# An antibody Fv against a cupin domain

The binder covers a patch of strands and loops on a cupin domain-containing protein from Microbacteriaceae. This surface includes a run of glutamates, a neighbouring proline and leucine, a lysine on another strand, and part of the N-terminal tail. All structures and binding effects described here are computed, and none is measured.

The target sequence: MSHGDVQLESENFRVTQWVLQPEEEIPLHLHEHHYVVVPLVNGTLKVVPTEGDSFELALTKGVAYERSAGAHHVVGNAGSEELRFLEVENLHTGLTG

The starting Fv: VH: EVQLLESGGGLVQPGGSLRLSCAASGFTFSDYGMSWVRQAPGKGLEWVSAISWGGKRTYYADSVKGRFTISRDNSKNTLYLQMNSLRAEDTAVYYCAKGTTFLDYWGQGTLVTVSS VL: DIQMTQSPSSLSASVGDRVTITCRASQSISSYLNWYQQKPGKAPKLLIYAASSLRSGVPSRFSGSGSGTDFTLTISSLQPEDFATYYCQQVTLYAPWTFGQGTKVEIK

Modelled complex:
Amino acid sequence: MSHGDVQLESENFRVTQWVLQPEEEIPLHLHEHHYVVVPLVNGTLKVVPTEGDSFELALTKGVAYERSAGAHHVVGNAGSEELRFLEVENLHTGLTG
Amino acid sequence: EVQLLESGGGLVQPGGSLRLSCAASGFTFSDYGMSWVRQAPGKGLEWVSAISWGGKRTYYADSVKGRFTISRDNSKNTLYLQMNSLRAEDTAVYYCAKGTTFLDYWGQGTLVTVSS
Amino acid sequence: DIQMTQSPSSLSASVGDRVTITCRASQSISSYLNWYQQKPGKAPKLLIYAASSLRSGVPSRFSGSGSGTDFTLTISSLQPEDFATYYCQQVTLYAPWTFGQGTKVEIK
């Protein structure tokens, strides 16, 4: 399975599954839409913003959270096991509308 | 504030070896991946290698795979490139850069010349 | 591997001109693209990341656009300090993270 796998793209939503081995990264990217992150395993996400210090987020399997459009960051797997999560984008929101 | 200082370049014969170092300061070195990018005289930029922040992931261009080894010592804030089996086409200025896919800070480079 | 092709290889322009440089990927790279500026004898400097995002401190006359395979760097009004070589780099999920061959912008 690749780092990012688009499972669904409809008029309203795009669902991407991300799979990261320890210390793998999703490259710096712009989130154009508001989105929900759904962790599929417990783990630790490292976030590296374009400015300022990096920080870690604990991901709890099945405990979703929301992110606003406009974020620029690199994210990585700071844990020792495979990290797996979904990003569910609302295609009617965010920077492009 | 962010500084990257490459060293270890020089003149070497084909088939020889050389080890480059990059001393980092002004940021938390162990939080960031690192890259080597080279530029042959009068030519463009060529991505060479990258390493993840803890060193568990290493990446190489096909042109150097099996001959070059990227490594880091987070306790010394230093990135390394071990270059073996050097060829004339490896002649270039070698840049150290902060990051893997977002190369926001670069060193001034160190020249490697491979010539008989 | 993903090949990046820049055009033109070089161009001559006057101060005040609008300059457009293109970069084409051999396959879709979404918006995973950086632009760099390099002056003679100097290290490259990151200008734009994520295809269109301007790095802090870069003048607003620089802009980037595109997604998929076709990307453009535009300098809206060329200044004396903008005479340099410009490189794109694809930074997709998988190495190798290749550069275009460069576009040299020269004074006319």

Numbering runs sequentially along each chain. The prefixes H: and L: mark the binder's heavy and light chains, and residues without a prefix belong to the target. Each variant is made from, and compared with, the template, meaning the best design so far.

## Around V48, E25 and L28

Does Y to N at position H:32 favour binding or disfavour it?

Prediction: Neither, it seems. H:Y32 rests against V48, whereas the smaller asparagine only grazes V48 and K46. Meanwhile H:D31 gains contact with K46 and L:Y32 loses H29. The ring at H:32 appears dispensable, but with no gain the template stays as it is.

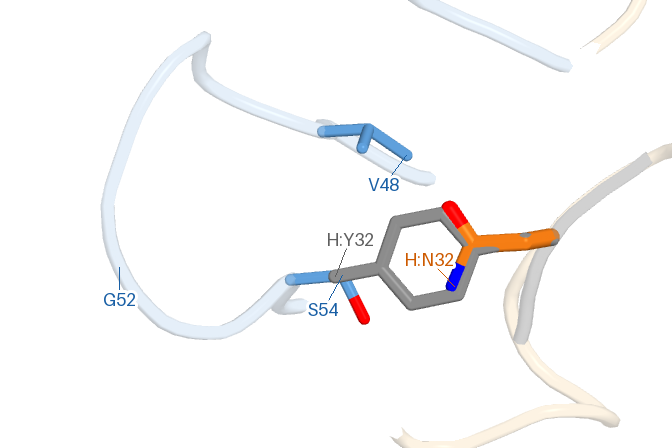
Y to N at H:32 beside V48, G52 and S54, with the old side chain gray, the new one orange and target residues blue, as in all the close-ups. Only one of the repeated predictions is pictured each time, with dashes for its possible hydrogen bonds; the text counts only contacts that most of the models share.

With T to Q at position H:100, does the variant bind more or less avidly than the template?

Prediction: More avidly. Threonine makes a hydrogen bond to E25, while glutamine hardly reaches that residue. The longer amide is chemically compatible with a glutamate, but these contacts do not explain the improvement. H:Q100 is carried forward.

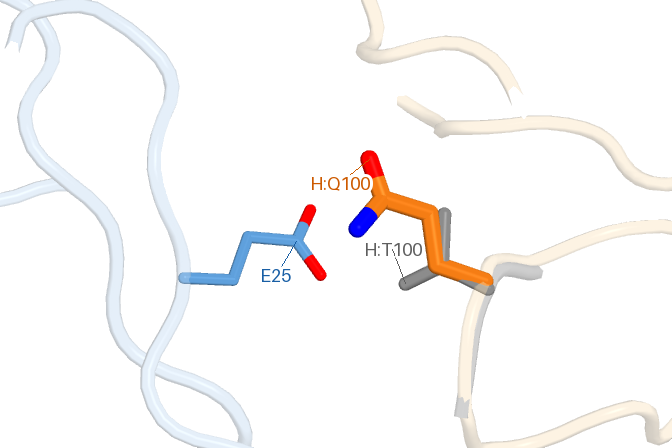
T to Q at H:100, with E25.

What consequence do F to W at position H:102 and Y to I at position L:49 have together?

Prediction: Binding becomes weaker. Tryptophan keeps the phenylalanine's contacts with L28 and T50 and adds P49 and V74. Isoleucine, at a framework position, touches L28, T50 and H72 just as tyrosine does. Touching more residues is therefore no guarantee of a better fit. Neither mutation can be blamed individually, and both are dropped.

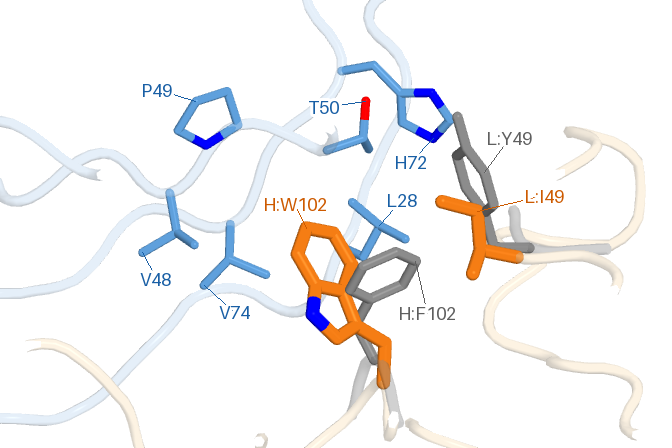
F to W at H:102 and Y to I at L:49, near L28, P49, T50, H72 and V74.

## E23 and the P27–H29 stretch

Does a variant with G to Y at position H:54 and S to T at position L:53 gain or lose affinity?

Prediction: It loses a great deal. In the template, the backbone of H:G54 hydrogen-bonds to E23, and L:S53 just brushes H72. The variant cannot be placed on the target with confidence, so its contacts are unknown. This pair alone cannot tell us which mutation is responsible, and neither is kept.

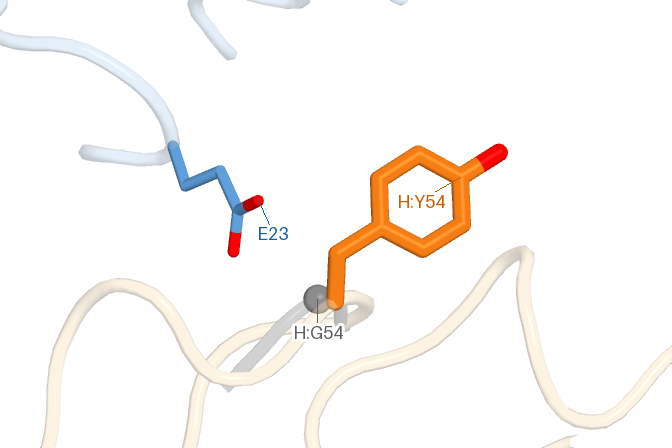
G to Y at H:54, with E23.

Is Y to W at position L:32 favourable or unfavourable for binding?

Prediction: Unfavourable. Tyrosine lies against P27 and H29, but tryptophan makes only glancing contact with L28 and H29. Aromatic rings generally sit well on proline, so the larger indole may be unable to settle there among its present neighbours. The template keeps tyrosine.

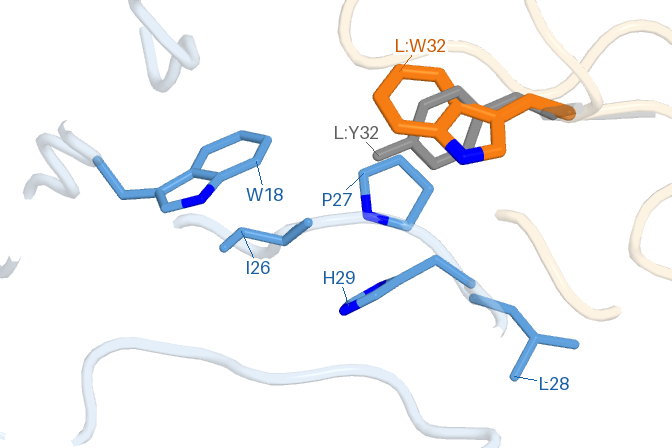
Y to W at L:32, facing W18, I26, P27, L28 and H29.

Would you expect K to R at position H:56 to make binding more or less avid?

Prediction: About equally avid. Arginine retains both the backbone hydrogen bond to E23 and the packing against it, and also reaches P22. Both side chains are long and positive, and the bond comes from the main chain, which probably explains the tolerance. Lysine stays.

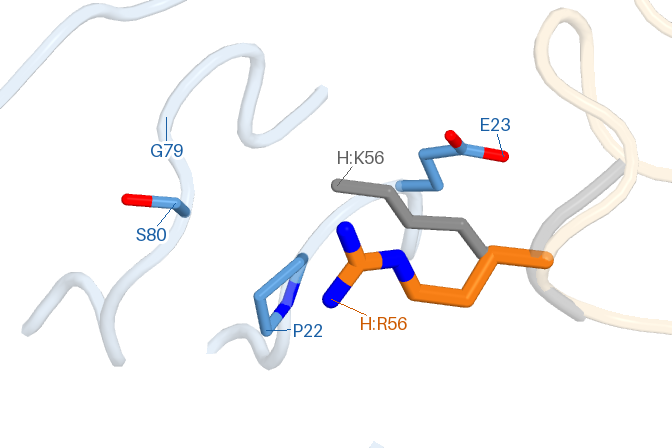
K to R at H:56, with P22, E23, G79 and S80.

What happens to binding with G to Y at position H:54 alone?

Prediction: It becomes far weaker. No reliable pose emerges, so this mutation is enough for a large loss without any change at L:53. The backbones of H:G54, H:G55 and H:K56 all hydrogen-bond to E23. Glycine allows turns that other residues resist, and tyrosine plausibly distorts or crowds this cradle. Glycine is retained.

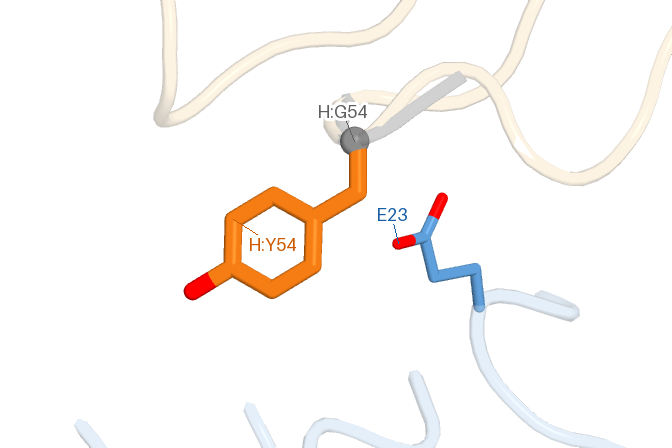
G to Y at H:54 near E23, with the variant laid onto the template's pose.

Does Y to F at position L:32 bring a gain or a loss of affinity?

Prediction: Neither; affinity is roughly conserved. Phenylalanine lies against P27 and H29 as tyrosine does, suggesting that the ring does the work and the hydroxyl adds little. The template is unchanged.

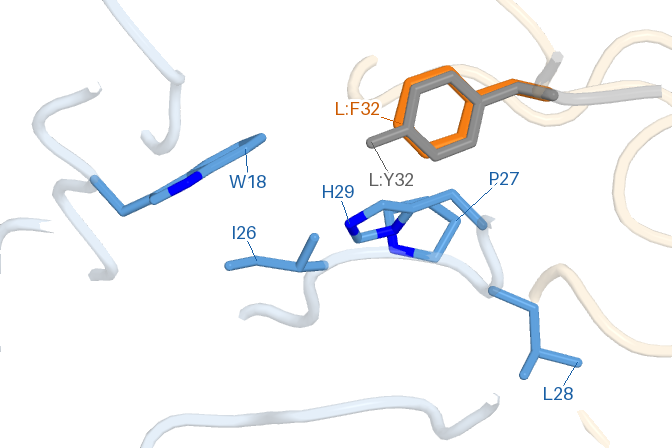
Y to F at L:32, facing W18, I26, P27, L28 and H29.

Do S to L at position H:52 and S to K at position L:56 help binding or hinder it?

Prediction: They hinder it greatly. In the template, H:S52 nestles against E23 and hydrogen-bonds to it, while L:S56 scarcely meets E51. The variant has no dependable pose. Leucine is bulkier and has no hydroxyl to offer a carboxylate, making it the likelier cause, though it is not tested alone. Both serines stay.

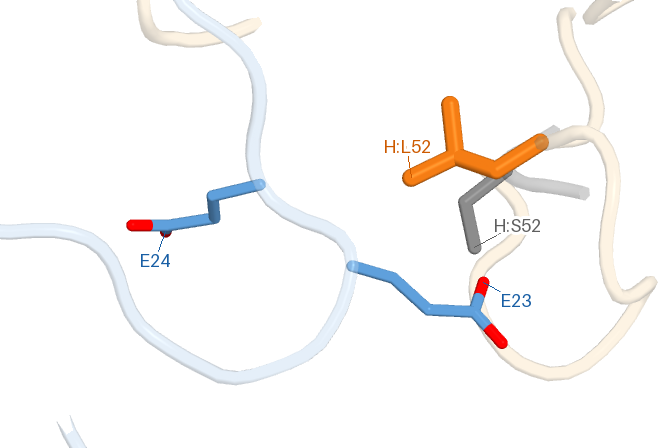
S to L at H:52, with E23 and E24.

## From K46 to H29

How avidly does a variant with D to Y at position H:31 and Y to L at position H:32 bind, compared with the template?

Prediction: Far less avidly. H:Y31 keeps the backbone hydrogen bond to K46 but lacks the aspartate's bond to S54, and a negative charge near the lysine disappears. H:L32 still contacts V48. Since H:32 tolerates asparagine, suspicion falls on losing the aspartate, although the pair does not prove it. Both mutations are discarded.

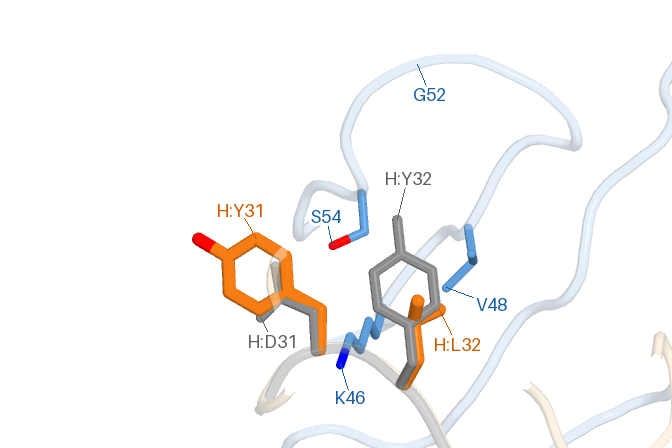
D to Y at H:31 and Y to L at H:32, near K46, V48, G52 and S54.

What effect do G to V at position H:55 and Y to W at position L:49 have on binding?

Prediction: It becomes weaker. Valine preserves the backbone bond to E23. Tryptophan keeps L28 and H72 but trades T50 for H29 and L30. A branched residue may strain the heavy-chain turn, or the indole may fit less well, and the contacts cannot distinguish these possibilities. Neither mutation is adopted.

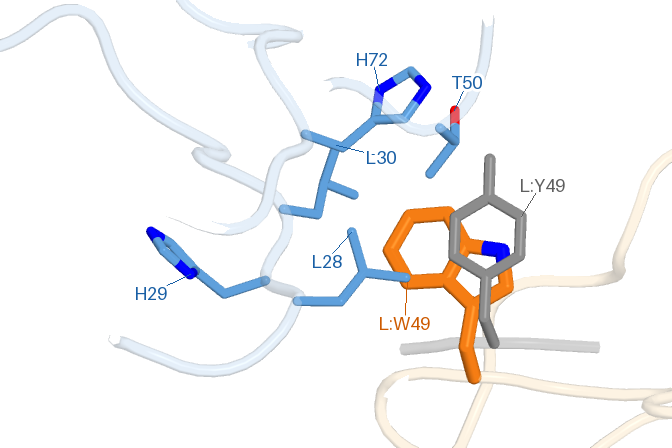
Y to W at L:49, among L28, H29, L30, T50 and H72.

Is affinity gained or lost with F to S at position H:102 together with Y to W at position L:32?

Prediction: It is gained. Serine keeps L28 and gives up T50. Tryptophan holds the tyrosine's contacts with P27 and H29 and extends to W18 and I26. Elsewhere, H:D31 packs against K46 and forms a salt bridge with it, and H:R57 reaches Q21.

The same tryptophan is predicted to weaken binding when H:102 is phenylalanine, so its setting matters. Perhaps the smaller serine lets the interface shift until the indole can lie against this largely nonpolar patch. Serine is not tested alone, and the two enter the template together.

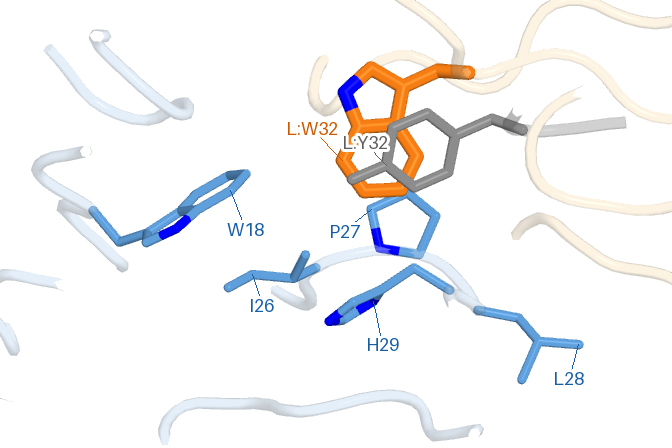
Y to W at L:32, with W18, I26, P27, L28 and H29.

## The target's N terminus

Does Y to R at position L:94 work for binding or against it?

Prediction: Neither, apparently. Tyrosine leans on H3, and arginine leans on M1 instead. A chain end is often mobile, so this one may accommodate either long side chain. Tyrosine remains.

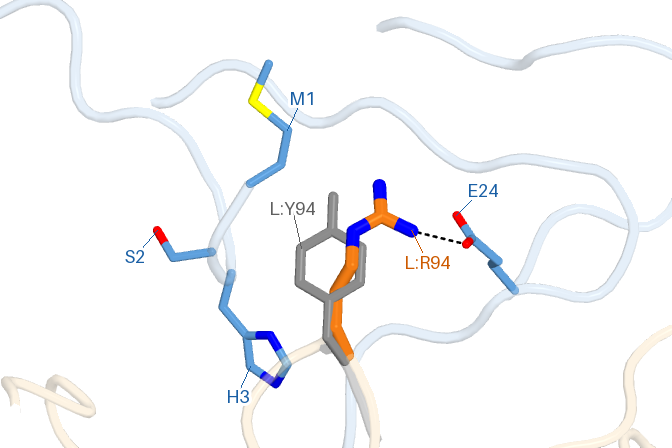
Y to R at L:94, near M1, S2, H3 and E24.

Do T to G at position L:92 and L to I at position L:93 give a more or a less avid binder?

Prediction: A more avid one. L:T92 only skims P27, and the glycine lies lightly against S2, H3, E25 and P27. Where leucine touches H3, isoleucine packs against S2, W18, L20 and E24 and hydrogen-bonds to S2, including backbone to backbone. L:I29 also gains contact with H3, L:V91 with P27, and L:Y94 with M1.

Glycine may free the loop to pair with the tail while isoleucine settles against the nonpolar W18 and L20. The credit belongs to the pair, and both are carried forward.

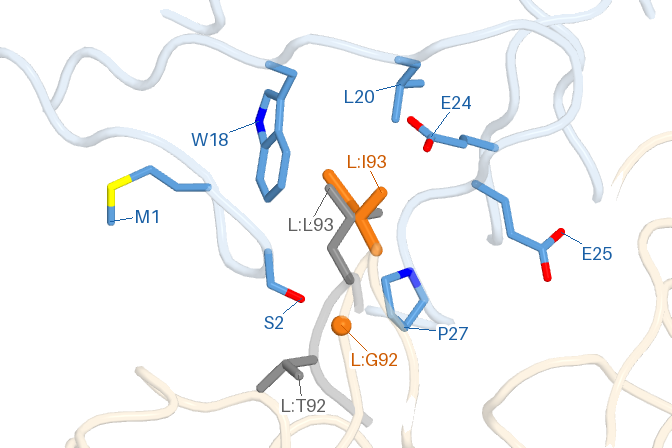
T to G at L:92 and L to I at L:93, with S2, W18, L20, E24, E25 and P27.

What follows for binding from G to T at position L:92 and I to F at position L:93?

Prediction: It weakens. The restored threonine makes no lasting contact. Phenylalanine touches only H3, as leucine did, without the bonds to S2 or the packing on W18, L20 and E24. H:T101 also loses P27, while L:I29 and the backbone of L:V91 lose H3. This fits the idea that glycine and isoleucine together seat the loop, without separating their roles. The template keeps both.

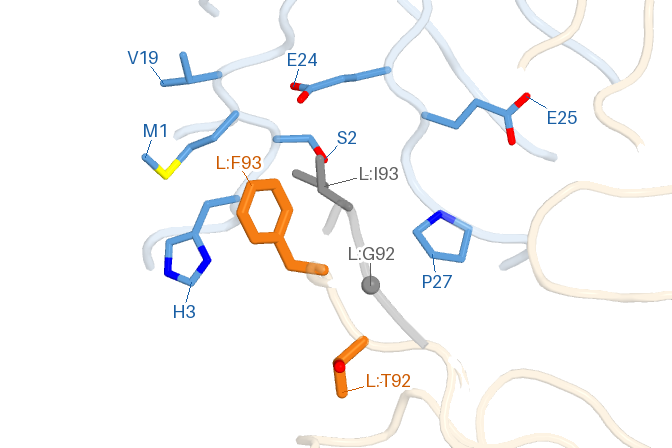
G to T at L:92 and I to F at L:93, near S2, H3, E24, E25 and P27.

## The second heavy-chain loop and its surroundings

Does the variant with W to I at position H:53 gain or lose affinity?

Prediction: It loses heavily. Tryptophan spans E23, E25, K46, G76, N77 and A78, whereas isoleucine reaches only K46. The backbone bonds from H:D31 to K46 and from H:G55 to E23 vanish too, and H3 exchanges L:I29 for L:I93. The broad, flat indole seems to cover this surface and brace neighbouring loops in a way a short branched side chain cannot. Tryptophan stays.

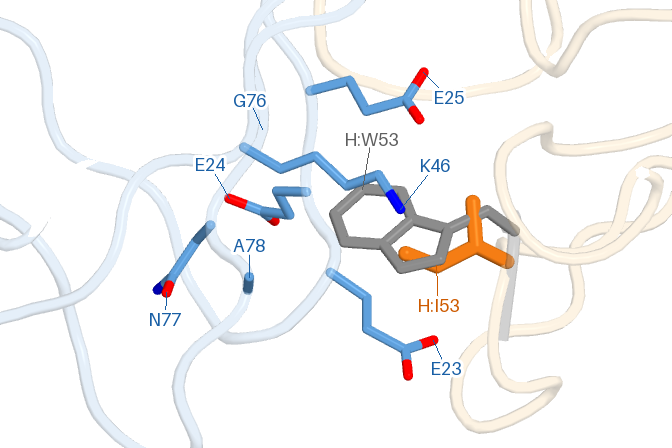
W to I at H:53, with E23, E25, K46, G76, N77 and A78.

Do Y to W at position H:59 and Y to N at position L:94 favour binding or disfavour it?

Prediction: They disfavour it. H:Y59 is only just in reach of E24, and tryptophan finds no steady partner. L:Y94 rests on M1 and S2 and has a backbone bond to S2, while asparagine merely brushes M1. L:I93 gains H3, but packing is lost between H:R57 and E23, H:T101 and P27, and H:S102 and L28. Asparagine may be too short where arginine was tolerated, though H:W59 could equally be responsible. Neither is kept.

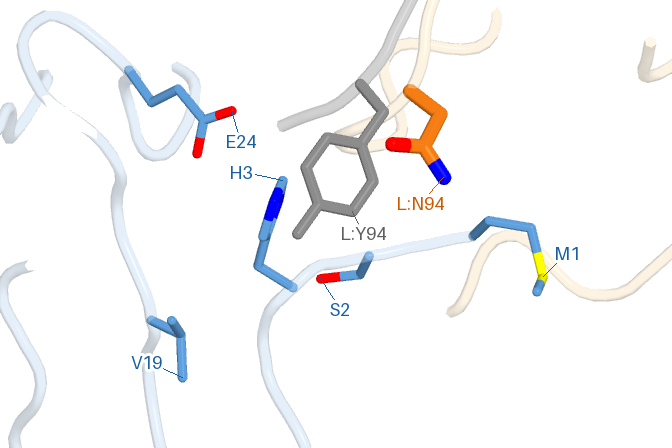
Y to N at L:94, near M1, S2, H3, V19 and E24.

## What this target wants

The best design carries H:Q100, H:S102, L:W32, L:G92 and L:I93. Its interface is modelled with confidence, and it is predicted to bind far better than the starting Fv.

Its sequence: VH: EVQLLESGGGLVQPGGSLRLSCAASGFTFSDYGMSWVRQAPGKGLEWVSAISWGGKRTYYADSVKGRFTISRDNSKNTLYLQMNSLRAEDTAVYYCAKGQTSLDYWGQGTLVTVSS VL: DIQMTQSPSSLSASVGDRVTITCRASQSISSWLNWYQQKPGKAPKLLIYAASSLRSGVPSRFSGSGSGTDFTLTISSLQPEDFATYYCQQVGIYAPWTFGQGTKVEIK

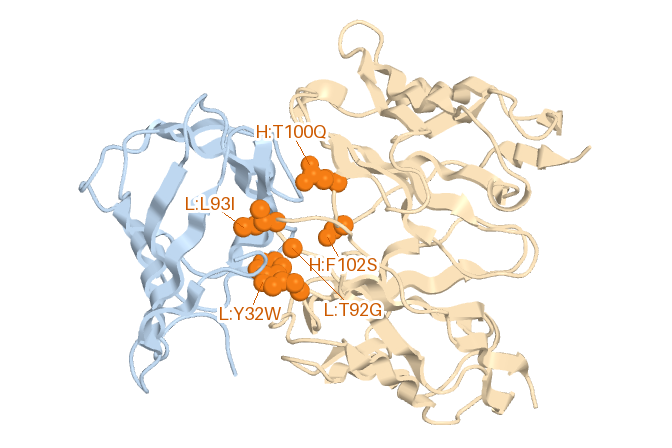
The whole final complex, with the target pale blue, the binder pale orange and the side chains that differ from the start as orange spheres.

On the heavy chain, the predictions favour a compact turn around E23, with a small hydrogen-bonding serine at H:52, glycines at H:54 and H:55, and lysine or arginine at H:56. Beside it they favour a broad tryptophan at H:53 and an aspartate at H:31 facing K46 and S54. The support for H:54 and H:53 is direct, while that for H:52, H:55 and H:31 comes from paired mutations. Glutamine is preferred to threonine at H:100, for reasons the contacts leave open.

On the light chain, they favour tryptophan at L:32 against W18, I26, P27 and H29 when H:102 is the small serine. They also favour flexible L:G92 with nonpolar L:I93, which meets S2, W18 and L20. Tyrosine remains the choice at L:49, though its alternatives appear only in pairs. There is some latitude at H:32, which accepts asparagine, and at L:94, which accepts arginine.

The predictions argue against bulk in the turn around E23, against shrinking H:W53, and against placing tryptophan at L:32 while H:102 is still phenylalanine.